The target was a YciI family protein from Actinomycetes. Its binding site spanned a helix, the loop leading into it and neighbouring strands, a surface with many hydrophobic side chains and glycines. The binder was a nanobody, numbered here sequentially along its chain rather than by an antibody convention.

Target sequence: MRYLILLKSDGDFGMPPTELFTAIGELGAEAVAAGVFVETGGLAPLDGSTLVTLAGGEITVSSEFEQSPAETVAAYTIYDVESVEEVVAWTERFFEVHRKHWPVWSGKAEIRQIFNGM

Starting binder sequence: EVQLQASGGGFVQPGGSLRLSCAASGYTHLILLIGWFRQAPGKEREFVSAITTFYPDKTYYADSVKGRFTISRDNSKNTVYLQMNSLRAEDTATYYCAPNPVIKDDDGLYDFKYWGQGTQVTVSS

Modelled complex:
């Protein structure tokens, strides 16, 4: 089963410590070795991004968003696992790495199953 | 397995410029940060600069190079660049790049999992 994990974070927490990235990389290597890692990527901020809307039969293109900063996705990950409990466990470990190396950081992970696209 | 290759060193006069390159190959999805380090003869290896490998780019600089060095990334070539301007004699060192480097606090200890061959930068009259 494939799951999309949407990482949401909107605060100004300063510069990430470089030790955080080493620990995240090691966790990612474990996920690859376990055969569950599919893909990850960081996303551009909304500032400078594009919104295309169809409403009332009209298509509009804009660079202005009315999204709550707390709901803005900063990164995504795709896991292929046997259960949602496995994804939750990997996500908990990801947050433990942040708690250890960058304790001022906070964020959310929205976990959604991917259907019909494998 | 990840491999990094540093290149672009050379001889330059004080006040001159060089651009170093760090080409990455292998499991680049697992490299979240690429860092530059340097070591002069008889000195400990020191941090110079780092950049995240994902968007948005986060950049890190040692105080001794801020305003003179610029780190950047070309994702189409899996390559990180260090543009070094206003070079000084004290910048003379072998420069190394490393994936996901650990930059410890002020104790100066680093976790060096993957060191390639360095590239020599020599700044002299």
């Amino acid at each position: 089963m494939r799951y999309l994990i949407l990482l949401k974070s909107d605060g100004d927490f300063g510069m990430p410590p470089t030790e955080l990235f080493t620990a995240i990389g090691e966790l990612g290597a474990e996920a690859v070795a376990a055969g569950v890692f599919v893909e990850t990527g960081g996303l551009a901020p909304l500032d400078g991004s594009t919104l295309v809307t169809l409403a009332g039969g009209e298509i509009t293109v804009s660079s202005e968003f009315e999204q709550s900063p707390a709901e803005t996705v900063a990164a995504y990950t795709i896991y292929d696992v046997e259960s949602v409990e496995e994804v939750v466990a990997w996500t908990e470990r990801f947050f433990e790495v942040h708690r250890k190396h960058w304790p001022v950081w906070s964020g959310k992970a929205e976990i959604r199953q991917i259907f019909n696209g494998m | 397995e990840v491999q990094l290759q540093a290149s672009g060193g050379g001889f330059v006069q004080p006040g001159g410029s060089l651009r170093l390159s760090c080409a990455a190959s292998g499991y680049t999805h697992l490299i979240l940060l690429i860092g530059w380090f340097r070591q002069a003869p008889g000195k400990e290896r020191e941090f110079v600069s780092a950049i995240t490998t994902f968007y948005p780019d986060k950049t890190y600089y040692a105080d001794s190079v801020k305003g003179r060095f610029t780190i950047s990334r070309d994702n189409s070539k899996n390559t990180v660049y260090l543009q070094m301007n206003s070079l000084r004699a004290e910048d003379t060192a072998t420069y190394y790049c490393a994936p996901n480097p650990v930059i410890k606090d002020d104790d100066g200890l680093y976790d060096f999992k993957y060191w390639g061959q360095g590239t020599q930068v020599t700044v002299s009259s």

All structures and binding outcomes described here came from computational prediction, and none was measured.

The first design carried Asp107Ser in CDR3, where the aspartate had made no lasting contact with the target. Relative to the starting sequence, the edit was predicted to make the nanobody a better binder. The serine also stayed clear of the target, so contacts did not explain the gain, although removing a negative charge may have suited this acidic protein. The edit was carried forward.

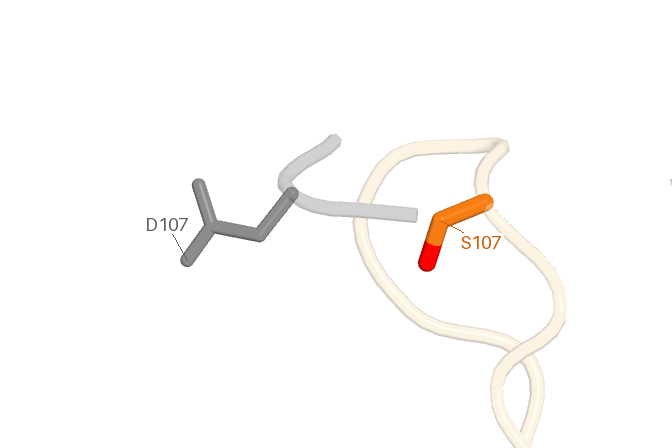
Asp107Ser, with the old binder laid onto the new pose and no target residue near enough to draw; close-ups show old side chains in gray, new ones in orange and target residues in blue. Throughout, dashed lines are the polar contacts of just the one model drawn; some don't hold up in repeat predictions, and the text doesn't count them.

The next design combined Pro56Gly, Asp57Gly and Lys58Tyr in CDR2. Of the old residues, only Lys58 had engaged the target, at Met15 and Pro16. Predicted affinity rose for this variant. Tyr58 kept both partners, while binder Phe54 reached target Ala75, and binder Tyr55 left target Pro45 and met Leu7 and Phe21. The glycines may have let the loop resettle, and an aromatic ring plausibly suited methionine and proline, but no edit could be credited alone. All three were kept.

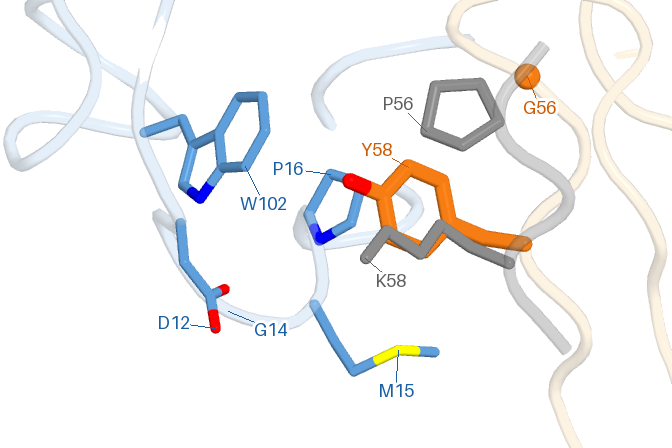
Lys58Tyr and Pro56Gly, with target Asp12, Gly14, Met15, Pro16 and Trp102.

Thr52Ser trimmed a CDR2 residue that had rested against target Phe21. With this edit, the binder was modelled to hold the target about as firmly as the best design so far. Serine still reached Phe21, suggesting that the threonine methyl group added little here. Thr52 was retained.

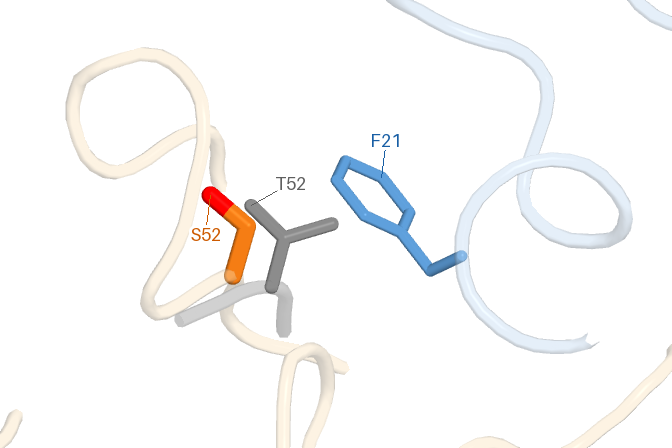
Thr52Ser, with target Phe21.

His29Phe replaced a CDR1 histidine that had lain against target Phe37. The edit was predicted to weaken binding. Phenylalanine touched Val32 as well as Phe37, and binder Tyr58 gained a backbone hydrogen bond to target Gly14, so lost contacts were not the explanation. The position may have preferred a smaller, more polar ring, and His29 stayed.

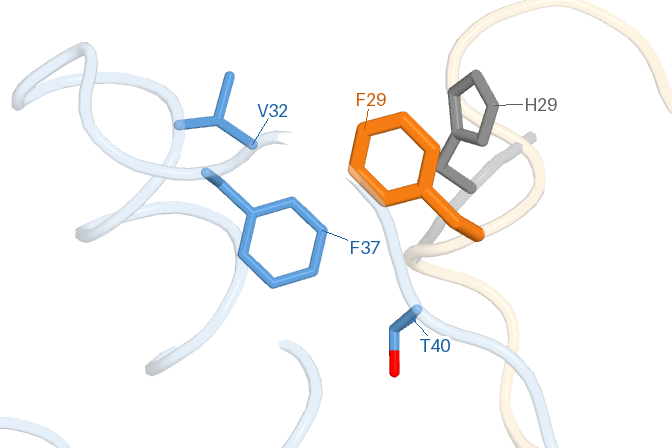
His29Phe, with target Val32, Phe37 and Thr40.

Another design joined Tyr27Asn and Leu30Phe in CDR1 with Tyr58Val in CDR2. On the target, Tyr27 had touched Val32, Leu30 had touched Gly28, Ala29 and Phe37, and Tyr58 had covered Met15 and Pro16. Together the edits seemed to hurt predicted binding. Asn27 lost contact, Phe30 exchanged Ala29 for Val32, and Val58 only grazed Gly11 and Asp12. The binder also shifted, parting its Thr52 from target Phe21 and its Tyr55 from Leu7. Losing two tyrosines probably loosened the fit, though the effects could not be separated. None was kept.

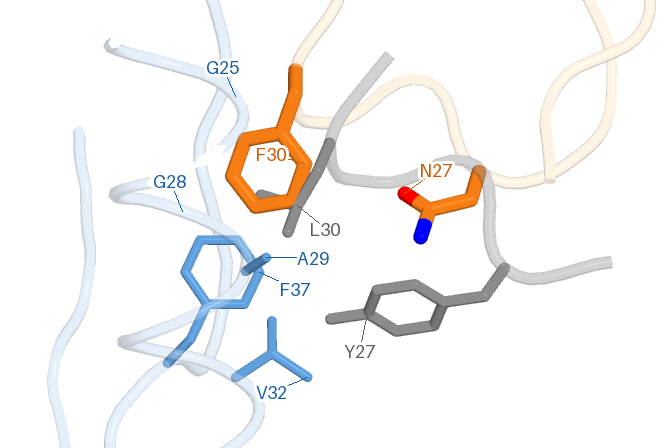
Leu30Phe and Tyr27Asn, with target Gly25, Gly28, Ala29, Val32 and Phe37.

Asn100Thr altered a CDR3 residue that had leaned on target Thr22 and shared a backbone hydrogen bond with it. Relative to the best design so far, this made a poorer predicted binder. Threonine merely brushed Thr22, and the hydrogen bond was gone. Its shorter, branched side chain probably fitted less well against the helix, and Asn100 was retained.

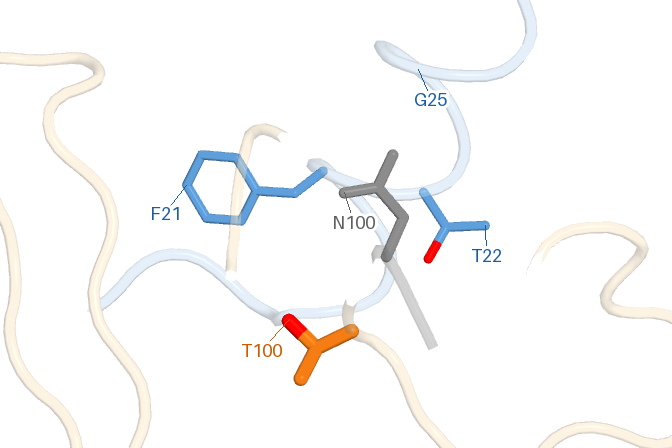
Asn100Thr, with target Phe21, Thr22 and Gly25.

Leu32Asn in CDR1 was then paired with Tyr58Trp. Leu32 had contacted target Phe21 and Ile24, and Tyr58 had contacted Met15 and Pro16. Computed affinity stayed about level. Asn32 kept only Phe21, whereas Trp58 added Gly14 and binder Tyr55 extended to target Pro16 and Leu20. The larger ring may have offset the lost hydrophobic contact, or both edits may have been nearly neutral. Neither was adopted.

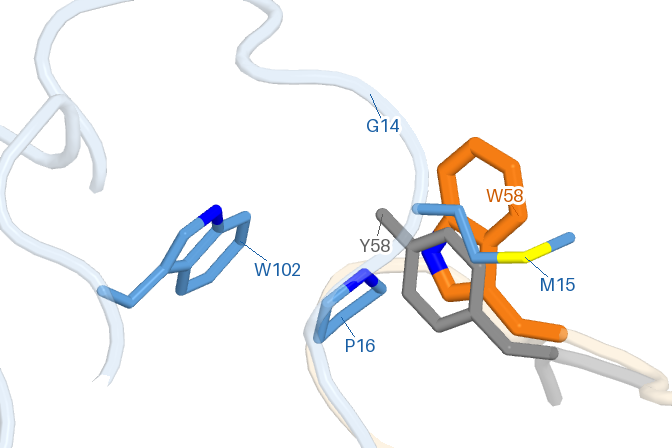
Tyr58Trp, with target Gly14, Met15, Pro16 and Trp102.

A further design combined Thr52Phe and Tyr55Thr. Thr52 had touched target Phe21, while Tyr55 had nestled among Leu7, Phe21, His98 and Trp102 and hydrogen-bonded to His98. With these edits, the binder was predicted to hold the target far less firmly. No reliable binding arrangement emerged, so new contacts could not be assigned. Threonine was probably too short for the tyrosine's pocket, and Phe52 may have added crowding. Both edits were discarded.

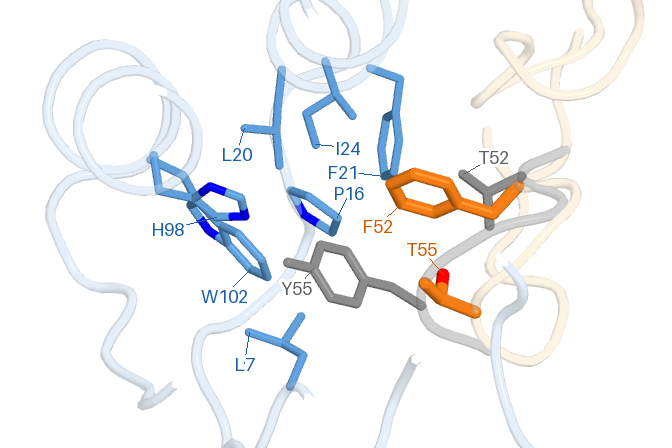
Tyr55Thr and Thr52Phe laid onto the earlier design's pose, with target Leu7, Pro16, Leu20, Phe21, Ile24, His98 and Trp102.

Leu30Phe was next combined with Tyr55Ser, replacing the leucine beside target Gly28, Ala29 and Phe37 and the same pocket tyrosine. The pair greatly weakened predicted binding, and the binder could not be placed with confidence. Serine retained a hydroxyl but presumably lacked the reach and hydrophobic surface of the ring. The share due to Phe30 was unknown, and neither edit was kept.

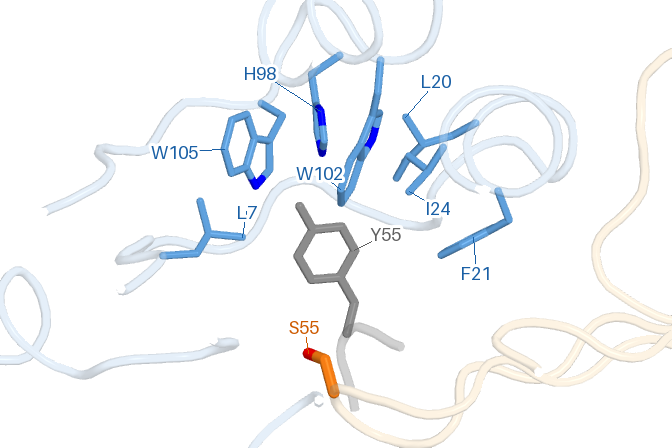
Tyr55Ser laid onto the earlier design's pose, with target Leu7, Leu20, Phe21, Ile24, His98, Trp102 and Trp105.

Tyr55Arg changed only the residue lying among target Leu7, Phe21, His98 and Trp102. It seemed to hurt predicted binding severely, again leaving no dependable model of the complex. This edit isolated position 55 and suggested that length was not enough, since a flexible, charged side chain would be a poor match for a largely hydrophobic, aromatic pocket. Tyr55 remained.

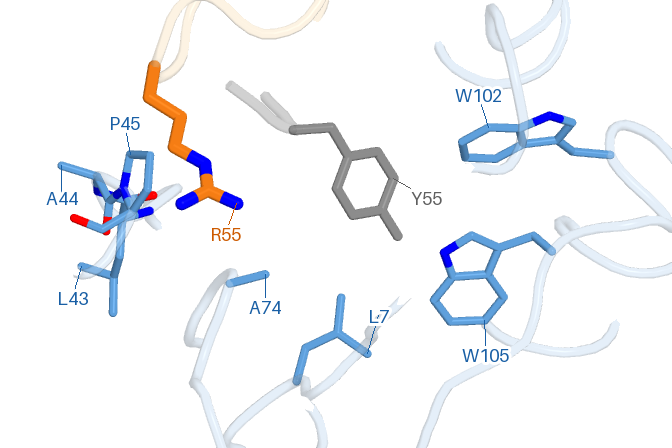
Tyr55Arg laid onto the earlier design's pose, with target Leu7, Leu43, Ala44, Pro45, Ala74, Trp102 and Trp105.

Thr53Ser in CDR2 was paired with Val102Thr in CDR3. Thr53 had had no consistent partner, and binder Val102 had touched target Thr22. Relative to the best design so far, the pair gave a better predicted binder. Ser53 stayed out of contact, while Thr102 lay against target Glu19. Binder Tyr55 added target Pro16 and Leu20, and Tyr58 hydrogen-bonded to the Gly14 backbone. A hydroxyl may have suited the polar surroundings of Glu19 better than a methyl group, but neither edit was isolated. Both were carried forward.

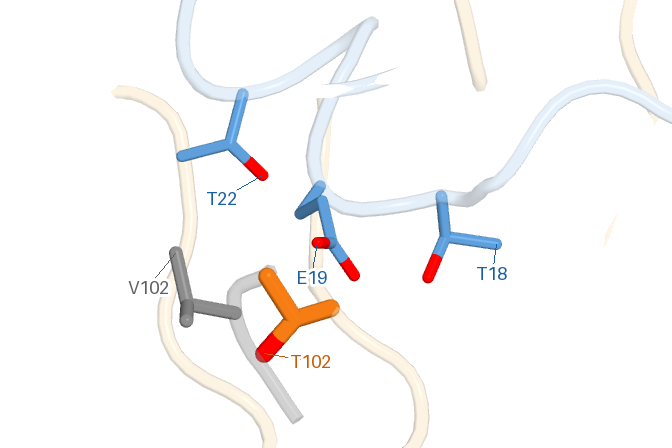
Val102Thr, with target Thr18, Glu19 and Thr22.

On this background, His29Phe was combined with Thr52Ser. His29 had contacted target Phe37 and Glu39, and Thr52 had contacted Phe21. Predicted affinity fell sharply. Ser52 kept its partner, but Phe29 traded Glu39 for Val32, while binder Tyr27 lost target Val32 and binder Leu30 lost Phe37. The earlier single edits pointed to Phe29 as the likelier cause, perhaps by displacing its CDR1 neighbours, though they did not account for the size of the drop. The pair was dropped.

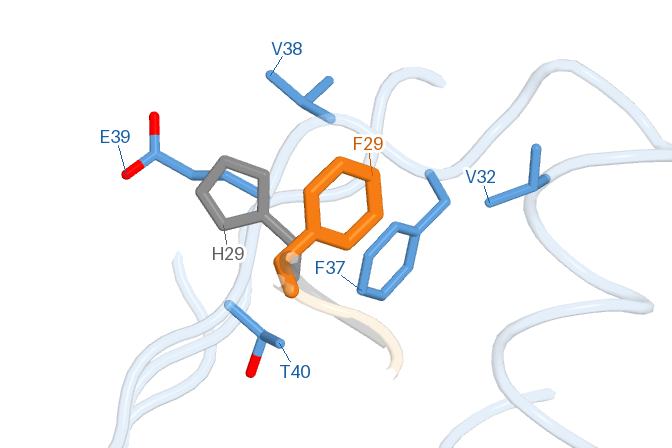
His29Phe, with target Val32, Phe37, Val38, Glu39 and Thr40.

His29Phe was also paired with Asn100Asp. The histidine had touched target Phe37 and Glu39, and the asparagine had touched Phe21 and shared a backbone hydrogen bond with Thr22. With these edits, the modelled binder held the target much less firmly. Phe29 kept only Phe37, and Asp100 hydrogen-bonded to Thr22 but left Phe21. Binder Tyr27 again lost target Val32, and Tyr55 lost Pro16 and Leu20. A negative charge near this acidic helix may have compounded the cost of Phe29. Neither edit was retained.

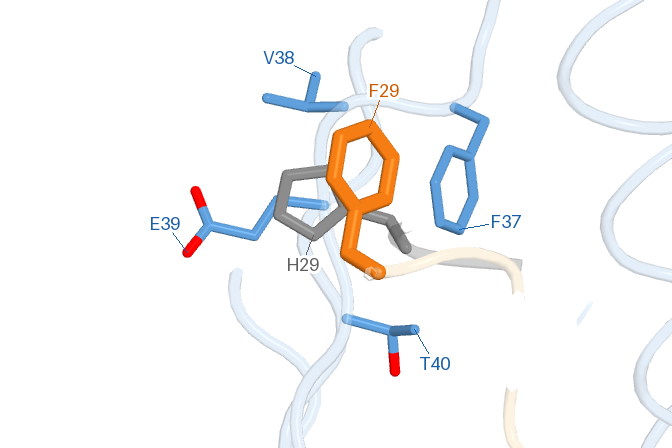
His29Phe, with target Phe37, Val38, Glu39 and Thr40.

Three conservative edits, Ile34Val in CDR1, Thr52Ser in CDR2 and Asp111Glu in CDR3, were made together. Only Thr52 had consistently touched the target, at Phe21. The combination was predicted to weaken binding. Ser52 kept that contact, and Val34 and Glu111 made none. Binder Phe54 gained target Phe21, but Leu30 lost Val32 and Tyr55 lost Leu20. The cause was unclear, though changes in how the loops were supported could have contributed. The edits were set aside.

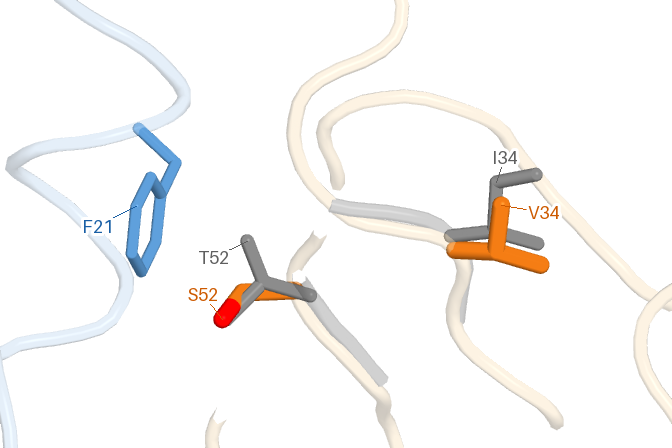
Thr52Ser and Ile34Val, with target Phe21.

Gly57Asp and Thr102Val restored two starting residues. Gly57 had made no lasting contact, and binder Thr102 had lain against target Glu19. The reversions seemed to hurt predicted binding. Asp57 remained out of contact and Val102 returned to target Thr22, while binder Phe54 gained target Phe21 and Tyr55 lost both Phe21 and Pro16. This suggested that Gly57, Thr102 or both helped to seat Tyr55, and they were retained.

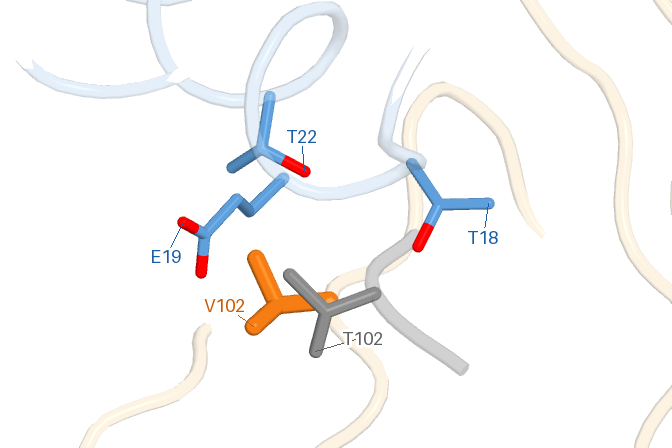
Thr102Val, with target Thr18, Glu19 and Thr22.

The best design overall carried Thr53Ser, Pro56Gly, Asp57Gly, Lys58Tyr, Val102Thr and Asp107Ser. It was predicted to bind far better than the starting nanobody, with moderate confidence in the modelled interface.

Final binder sequence: EVQLQASGGGFVQPGGSLRLSCAASGYTHLILLIGWFRQAPGKEREFVSAITSFYGGYTYYADSVKGRFTISRDNSKNTVYLQMNSLRAEDTATYYCAPNPTIKDDSGLYDFKYWGQGTQVTVSS

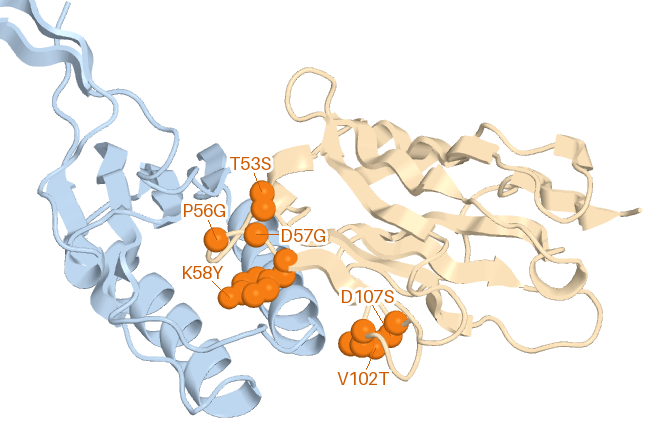
The final complex, with the target in pale blue, the binder in pale orange and side chains that differ from the start as orange spheres.

Above all, the predictions favored tyrosine at binder position 55, set among target Leu7, Pro16, Leu20, Phe21, His98, Trp102 and Trp105 and hydrogen-bonded to His98. They also favored an aromatic residue at 58 over target Met15 and Pro16, and glycines at 56 and 57, although these were introduced as a group. In CDR1, histidine was preferred at 29 beside target Phe37 and Glu39, with Tyr27, Leu30 and Leu32 supplying hydrophobic contact along the helix. Small, neutral polar residues suited the remaining positions: threonine at 52 against target Phe21, asparagine at 100 beside Thr22, probably threonine at 102 beside Glu19, and serine rather than aspartate at 107. The predictions argued against arginine or small side chains at 55, phenylalanine at 29, threonine at 100 and, more tentatively, added negative charge in the binding loops.